# Side-chain requirements of a minibinder against a *Fulvimarina manganoxydans* glycosyl transferase

A surface that mixes small nonpolar side chains with charges of both signs poses a chemical problem: a binder must cover the hydrocarbon without stranding charged groups away from water. The largely helical site considered here, on a family 2 glycosyl transferase from *Fulvimarina manganoxydans*, is such a surface. All structures and binding effects below are computed, and none is measured.

Target sequence: MLSVFMDSDRDDRQLAVSLSPLVSAAVEGVVREVVLVDRGVGAAVREVADYCGCAIVTPGDLEHAFKTARSDWLFFMEPGSRPEIGWTRTVADHIEAVRQGRASPEAARLKPAPADRPGFLRRFRDRPSPIAQGLLLKKPQAVGLAKQRGAQPLADLAKGLATRRLQAEMRAKFAPGP

Starting binder sequence: NMTPEEMQELLEEFIEIAFDAKEKGNREEAKREARKIIENLPDGSPAGRRYKRIMKKLYDHFFNR

Structure prediction before any mutation:
């Protein structure tokens, strides 16, 4: 049902945090593939990717990678972020509702996890990434973004995109830290 | 047989243990806890065996490097 894309760098621990829900979703059959966009990966990240069966693509190939994705639905997320347990049912139900004409095919985000939000002053200083709560979109839309905006980071491709909110929660990147 | 939700919970617990070991420096205790998680994973189905194999490789990556 989903092809997951992440901009990955050298940090293999942040990648492993994100892979935890994706490995179980792949066993469940909801995630068909995980594709890492190489933003400076190192040997440690390549090793984790190999163990978990992740593909690695270069930024210059992003339009092609979207066109050749195994699923008609793509999910952009940041390394270190993770959807909460139960997210696969919410996403699968939405995809089915769109297929049946019961829901709009517009891009969608998950909602923030409530209990681990930082202090209130921090919210005023840092603007959240456009994909901090993930981004679910159809392949033609993703291909169009890559054609128009080029090999930019996934967050920049998603900048300014209208989205709806699904009722599954997304935990922010590991380590804003307590 | 383990549900996908139970698999996610165990993997998240394993990752938290691995990160705590780096932060706290109690590496040998973290290795024992993580190994217990992996050894107790069910392996009676093809999905469970694949998951257990992935967890063993991640254990080696974070603790035996």

The 65-residue binder uses its first and third helices to face target A16, V17, S20, V23 and V48, among which lie the charged D12, R13, E47 and R82. Each step makes a replacement in the working design, the best one so far, and is judged against it.

## 1. L11F

Binder L11, in the first helix, rests against target S20. In the model, L11F renders the binder about as sticky toward the target as before. Phenylalanine keeps the S20 contact, while binder M7 loses target V27 and binder L58 shifts from target C52 to V48. The ring appears to fit without adding anything, and leucine stays.

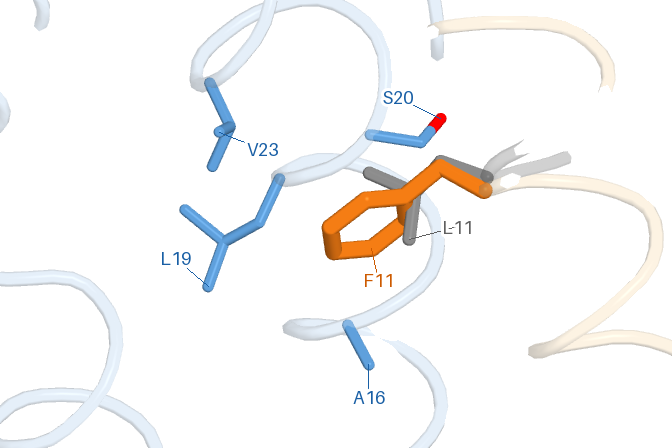
L11F is shown near target A16, L19, S20 and V23, with the old side chain gray, the new one orange and target residues blue. These views use one predicted model apiece and draw its polar contacts as dashes; a bond that most other predictions lack is treated as absent in the text.

## 2. A18L

Binder A18, also in the first helix, has no consistent contact with the target. The predicted outcome of A18L for engagement is a loss, and it is discarded. The variant has no reliable placement. The contacts do not explain this, although a larger side chain might crowd the binder's own core.

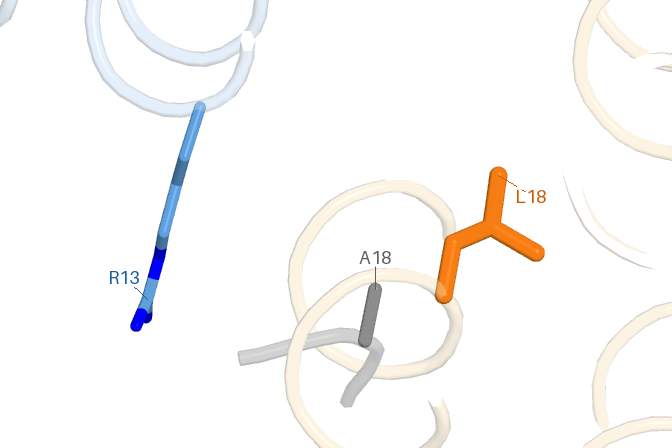
A18L is shown with target R13.

## 3. F62L

Binder F62, late in the third helix, lies against target A16. When F62L is modeled, the complex is destabilized, so phenylalanine is retained. No dependable binding arrangement emerges. Leucine is also nonpolar, which suggests that the size or flat shape of the ring matters.

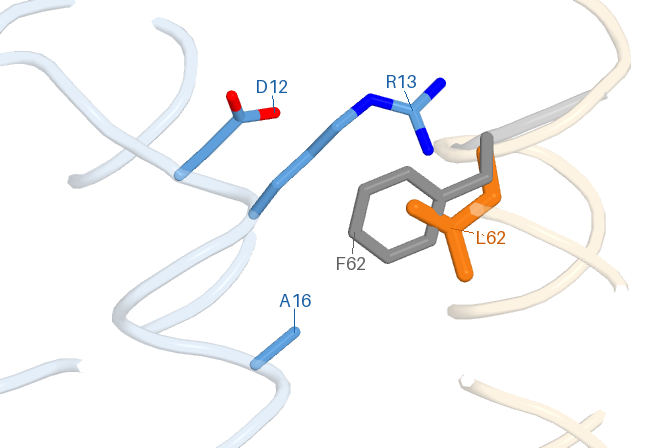
F62L is laid onto the earlier design's pose beside target D12, R13 and A16.

## 4. P4L

Binder P4 touches target E28 from the start of the first helix. P4L seems to leave predicted affinity intact and is not adopted. Leucine reaches both V27 and E28, and binder Q8 and Y51 form new hydrogen bonds to target S20 and S24, respectively. However, Q8 loses its bond to the target P83 backbone, and binder M7 and L58 lose nonpolar contacts. These changes plausibly cancel.

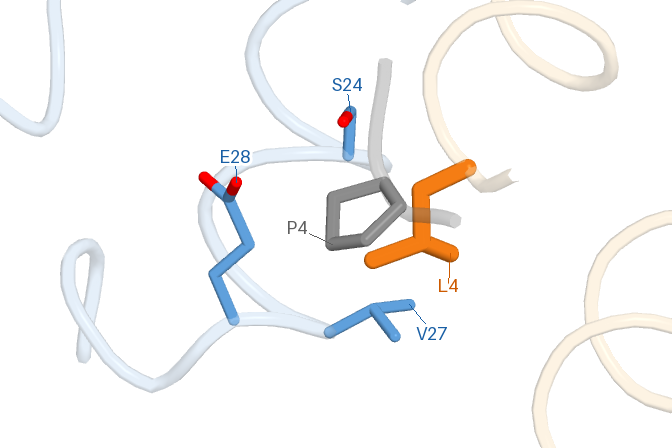
P4L is shown with target S24, V27 and E28.

## 5. E12H

Binder E12 only grazes target S20 and R82 from the first helix. With E12H swapped in, the design is predicted to be a weaker binder and is set aside. Its position on the target becomes uncertain. Histidine is mostly neutral, so an attraction to R82 may be lost; such attractions do not require close contact.

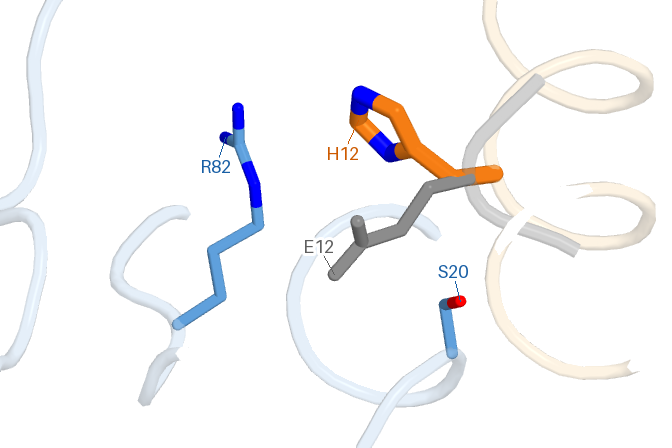
E12H is shown with target S20 and R82.

## 6. L11D

L11D puts a carboxylate where binder leucine meets target S20. The computed binder is less sticky toward the target, and the replacement is dropped. No convincing complex forms. Aspartate probably offers too little hydrocarbon, and shielding its charge from water is costly.

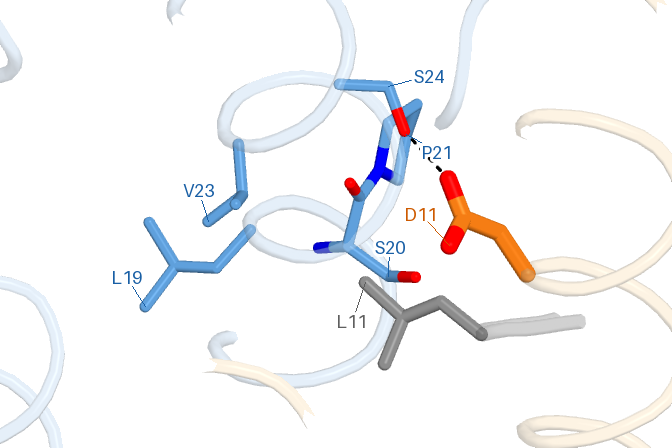
L11D is shown among target L19, S20, P21, V23 and S24.

## 7. I54P

Binder I54, within the third helix, contacts target V23. The predicted effect of I54P on engagement is a loss, so isoleucine remains. The variant cannot be placed with confidence. Proline presents less nonpolar surface and, lacking a backbone amide hydrogen, may also distort the helix.

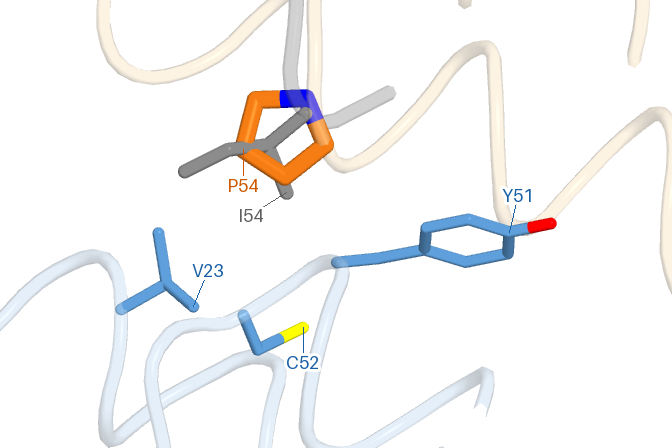
I54P is shown with target V23, Y51 and C52.

## 8. L11T

L11T sets a short, hydroxyl-bearing side chain opposite target S20, in place of the binder's leucine. The modeled complex is destabilized, and threonine is rejected. No well-defined binding mode remains. Since threonine is uncharged, the results at this position together point to a need for nonpolar bulk, which leucine and phenylalanine both supply.

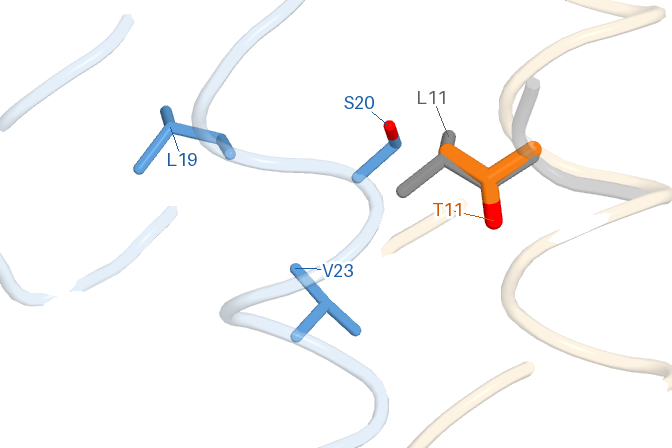
L11T is shown with target L19, S20 and V23.

## 9. R65K

Binder R65, the terminal residue, forms a salt bridge with target E47. R65K appears to leave computed affinity much as it is, and arginine is kept. Lysine preserves the bridge and also rests against E47, while binder L58 loses target C52. Either cation apparently serves here.

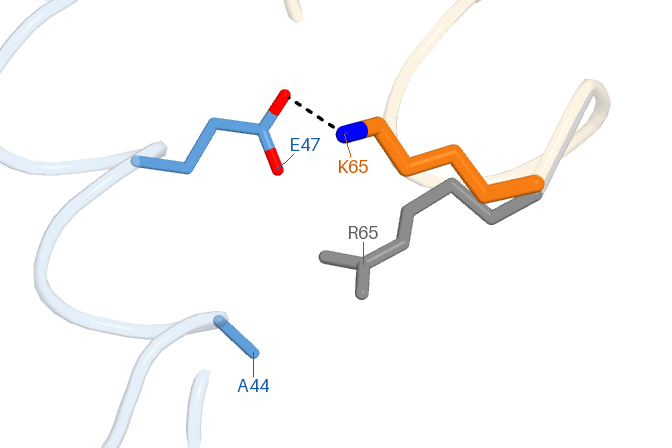
R65K is shown with target A44 and E47.

## 10. E12Q

E12Q converts the binder carboxylate at the edge of target S20 and R82 into an amide. The design ends up a weaker binder in the prediction and goes no further. The model settles on no trustworthy arrangement. Glutamine closely matches glutamate in size, which strengthens the inference that charge matters here.

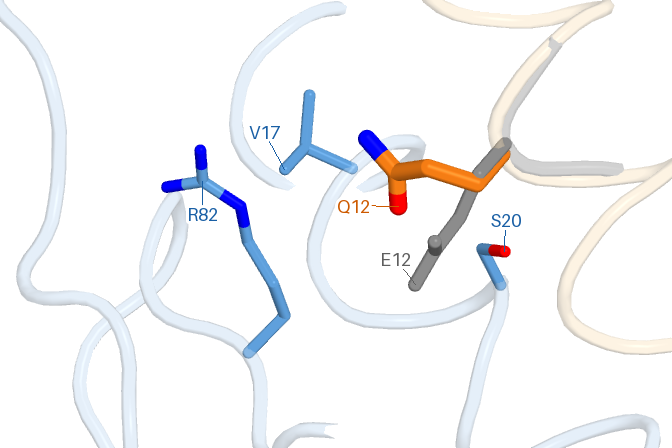
E12Q is shown with target V17, S20 and R82.

## 11. F62W

F62W enlarges the binder ring that covers target A16. In the model, it makes the binder less sticky toward the target and is not retained. Docking becomes uncertain. With both leucine and tryptophan disfavored, the space seems to suit the dimensions of phenylalanine specifically.

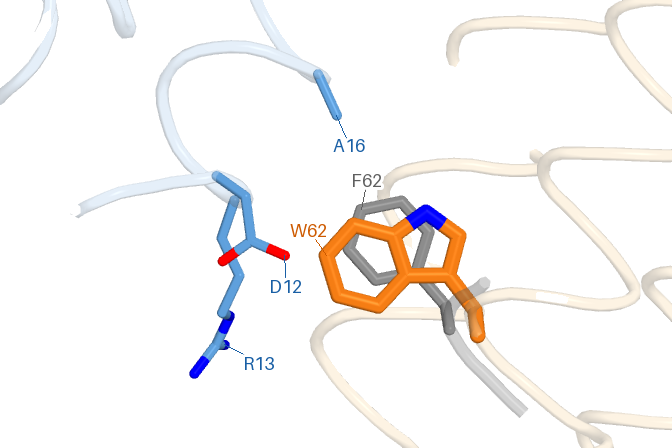
F62W is shown with target D12, R13 and A16.

## 12. E12D

E12D shortens the binder's acidic side chain, which lightly brushes target S20 and R82. The predicted outcome for engagement is essentially no change, and glutamate stays. The new aspartate hydrogen-bonds to S20 and forms a salt bridge with R82. These bonds bring no net gain, but the tolerance of aspartate, unlike histidine or glutamine, fits a preference for negative charge.

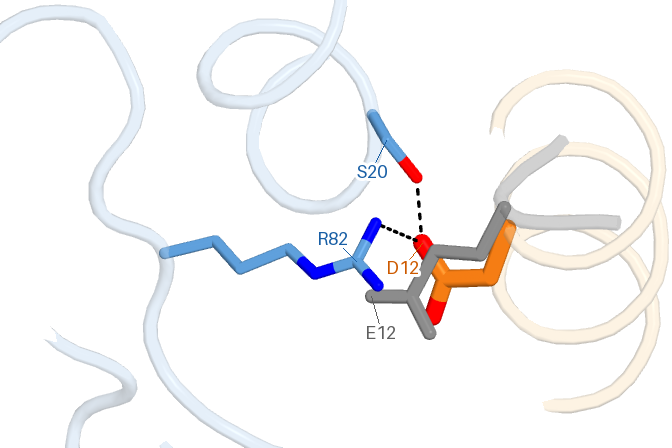
E12D is shown with target S20 and R82.

## 13. I54A

I54A reduces the binder side chain touching target V23 to a methyl group. When it is modeled, the complex is destabilized, leaving the working design as it is. No reliable pose is found. Alanine favors helices, so backbone distortion is an unlikely common cause; both alanine and proline probably provide too little hydrophobic bulk.

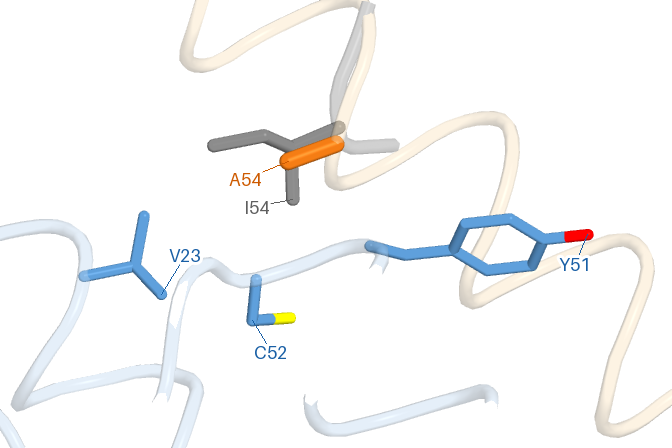
I54A is shown with target V23, Y51 and C52.

## 14. Y51V

Binder Y51, in the third helix, leans on target V23. Y51V greatly enhances predicted affinity, and this variant becomes the working design. Valine keeps the V23 contact, while binder M7 gains target S24 and binder L58 gains target V48. The salt bridge from binder R65 to target E47 is lost. A compact nonpolar group may let both helices seat more closely than the bulky phenol allows, evidently outweighing the lost bridge.

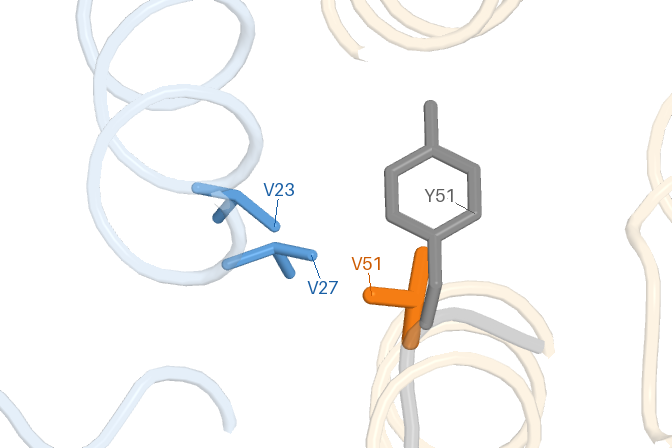
Y51V in the binder is shown with target V23 and V27.

## 15. H61F

Binder H61, in the third helix, hydrogen-bonds to target D12 and E47 and contacts A44, E47 and V48. With H61F added to the valine variant, the design is predicted to be a far weaker binder, so histidine stays. No credible bound arrangement survives. Phenylalanine has no ring nitrogens to donate hydrogen bonds, and probably leaves both carboxylates facing hydrocarbon.

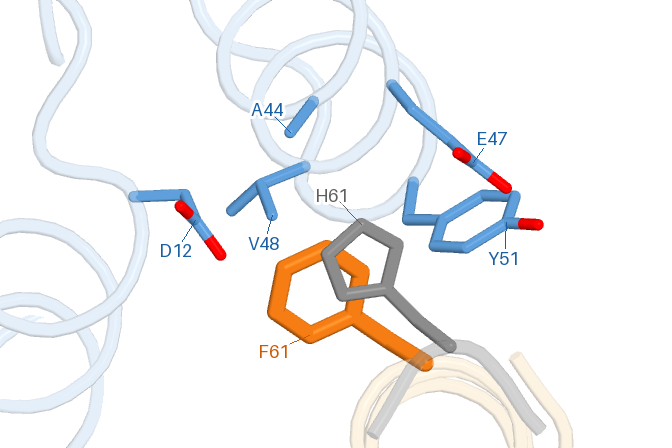
H61F is shown among target D12, A44, E47, V48 and Y51.

## 16. E16D

Binder E16, in the first helix, forms a salt bridge with target R82. In the model, E16D renders the binder stickier toward the target, and it joins Y51V in the working design. Aspartate maintains the bridge, and binder E12 now lies against R82 and gains a backbone hydrogen bond with it. The shorter acid may hold the arginine nearer the helix, where both residues can engage it.

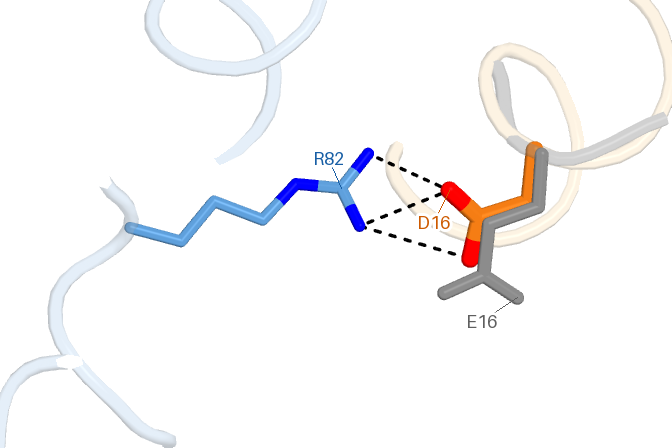
E16D is shown with target R82.

## What the target asks of a binder

The best design carries E16D+Y51V, and its predicted binding is far better than that of the starting design.

Final binder sequence: NMTPEEMQELLEEFIDIAFDAKEKGNREEAKREARKIIENLPDGSPAGRRVKRIMKKLYDHFFNR

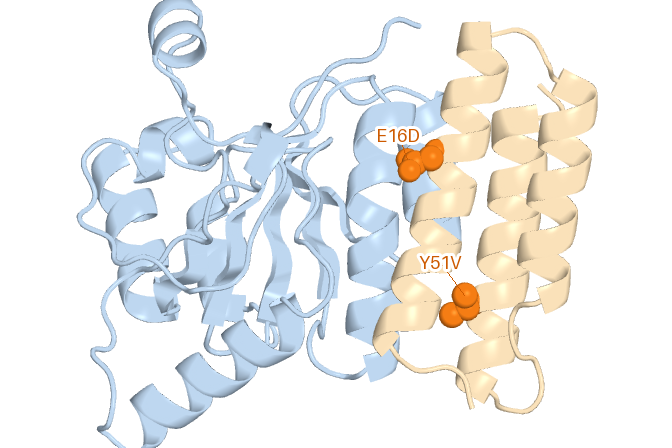
The whole final complex is shown with the target pale blue, the binder pale orange and side chains that differ from the start as orange spheres.

The final interface is modeled with confidence and again includes the bridge from binder R65 to target E47. Binder Q8, I15, F19 and L58 also contribute contacts, although their requirements are untested.

At the nonpolar center, the predictions favor a large hydrophobic side chain at binder position 11, over target S20 and V23, and compact valine rather than tyrosine at binder position 51, beside target V23. They favor keeping isoleucine at 54, finally against target C52, and phenylalanine at 62, against target D12, R13 and A16.

Around this center, they favor chemical complements to the target's charges. Target R82 suits acids at binder positions 12 and 16, with aspartate preferred at 16. Target D12 and E47 suit the hydrogen-bonding histidine at binder position 61. Binder position 65 accepts arginine or lysine, and position 4 proline or leucine.

The replacements predicted to be worth avoiding are short polar groups at binder position 11, neutral ones at 12, leucine at 18, alanine or proline at 54, leucine or tryptophan at 62 and, above all, phenylalanine at 61, where the target's two carboxylates appear to need a hydrogen-bond donor.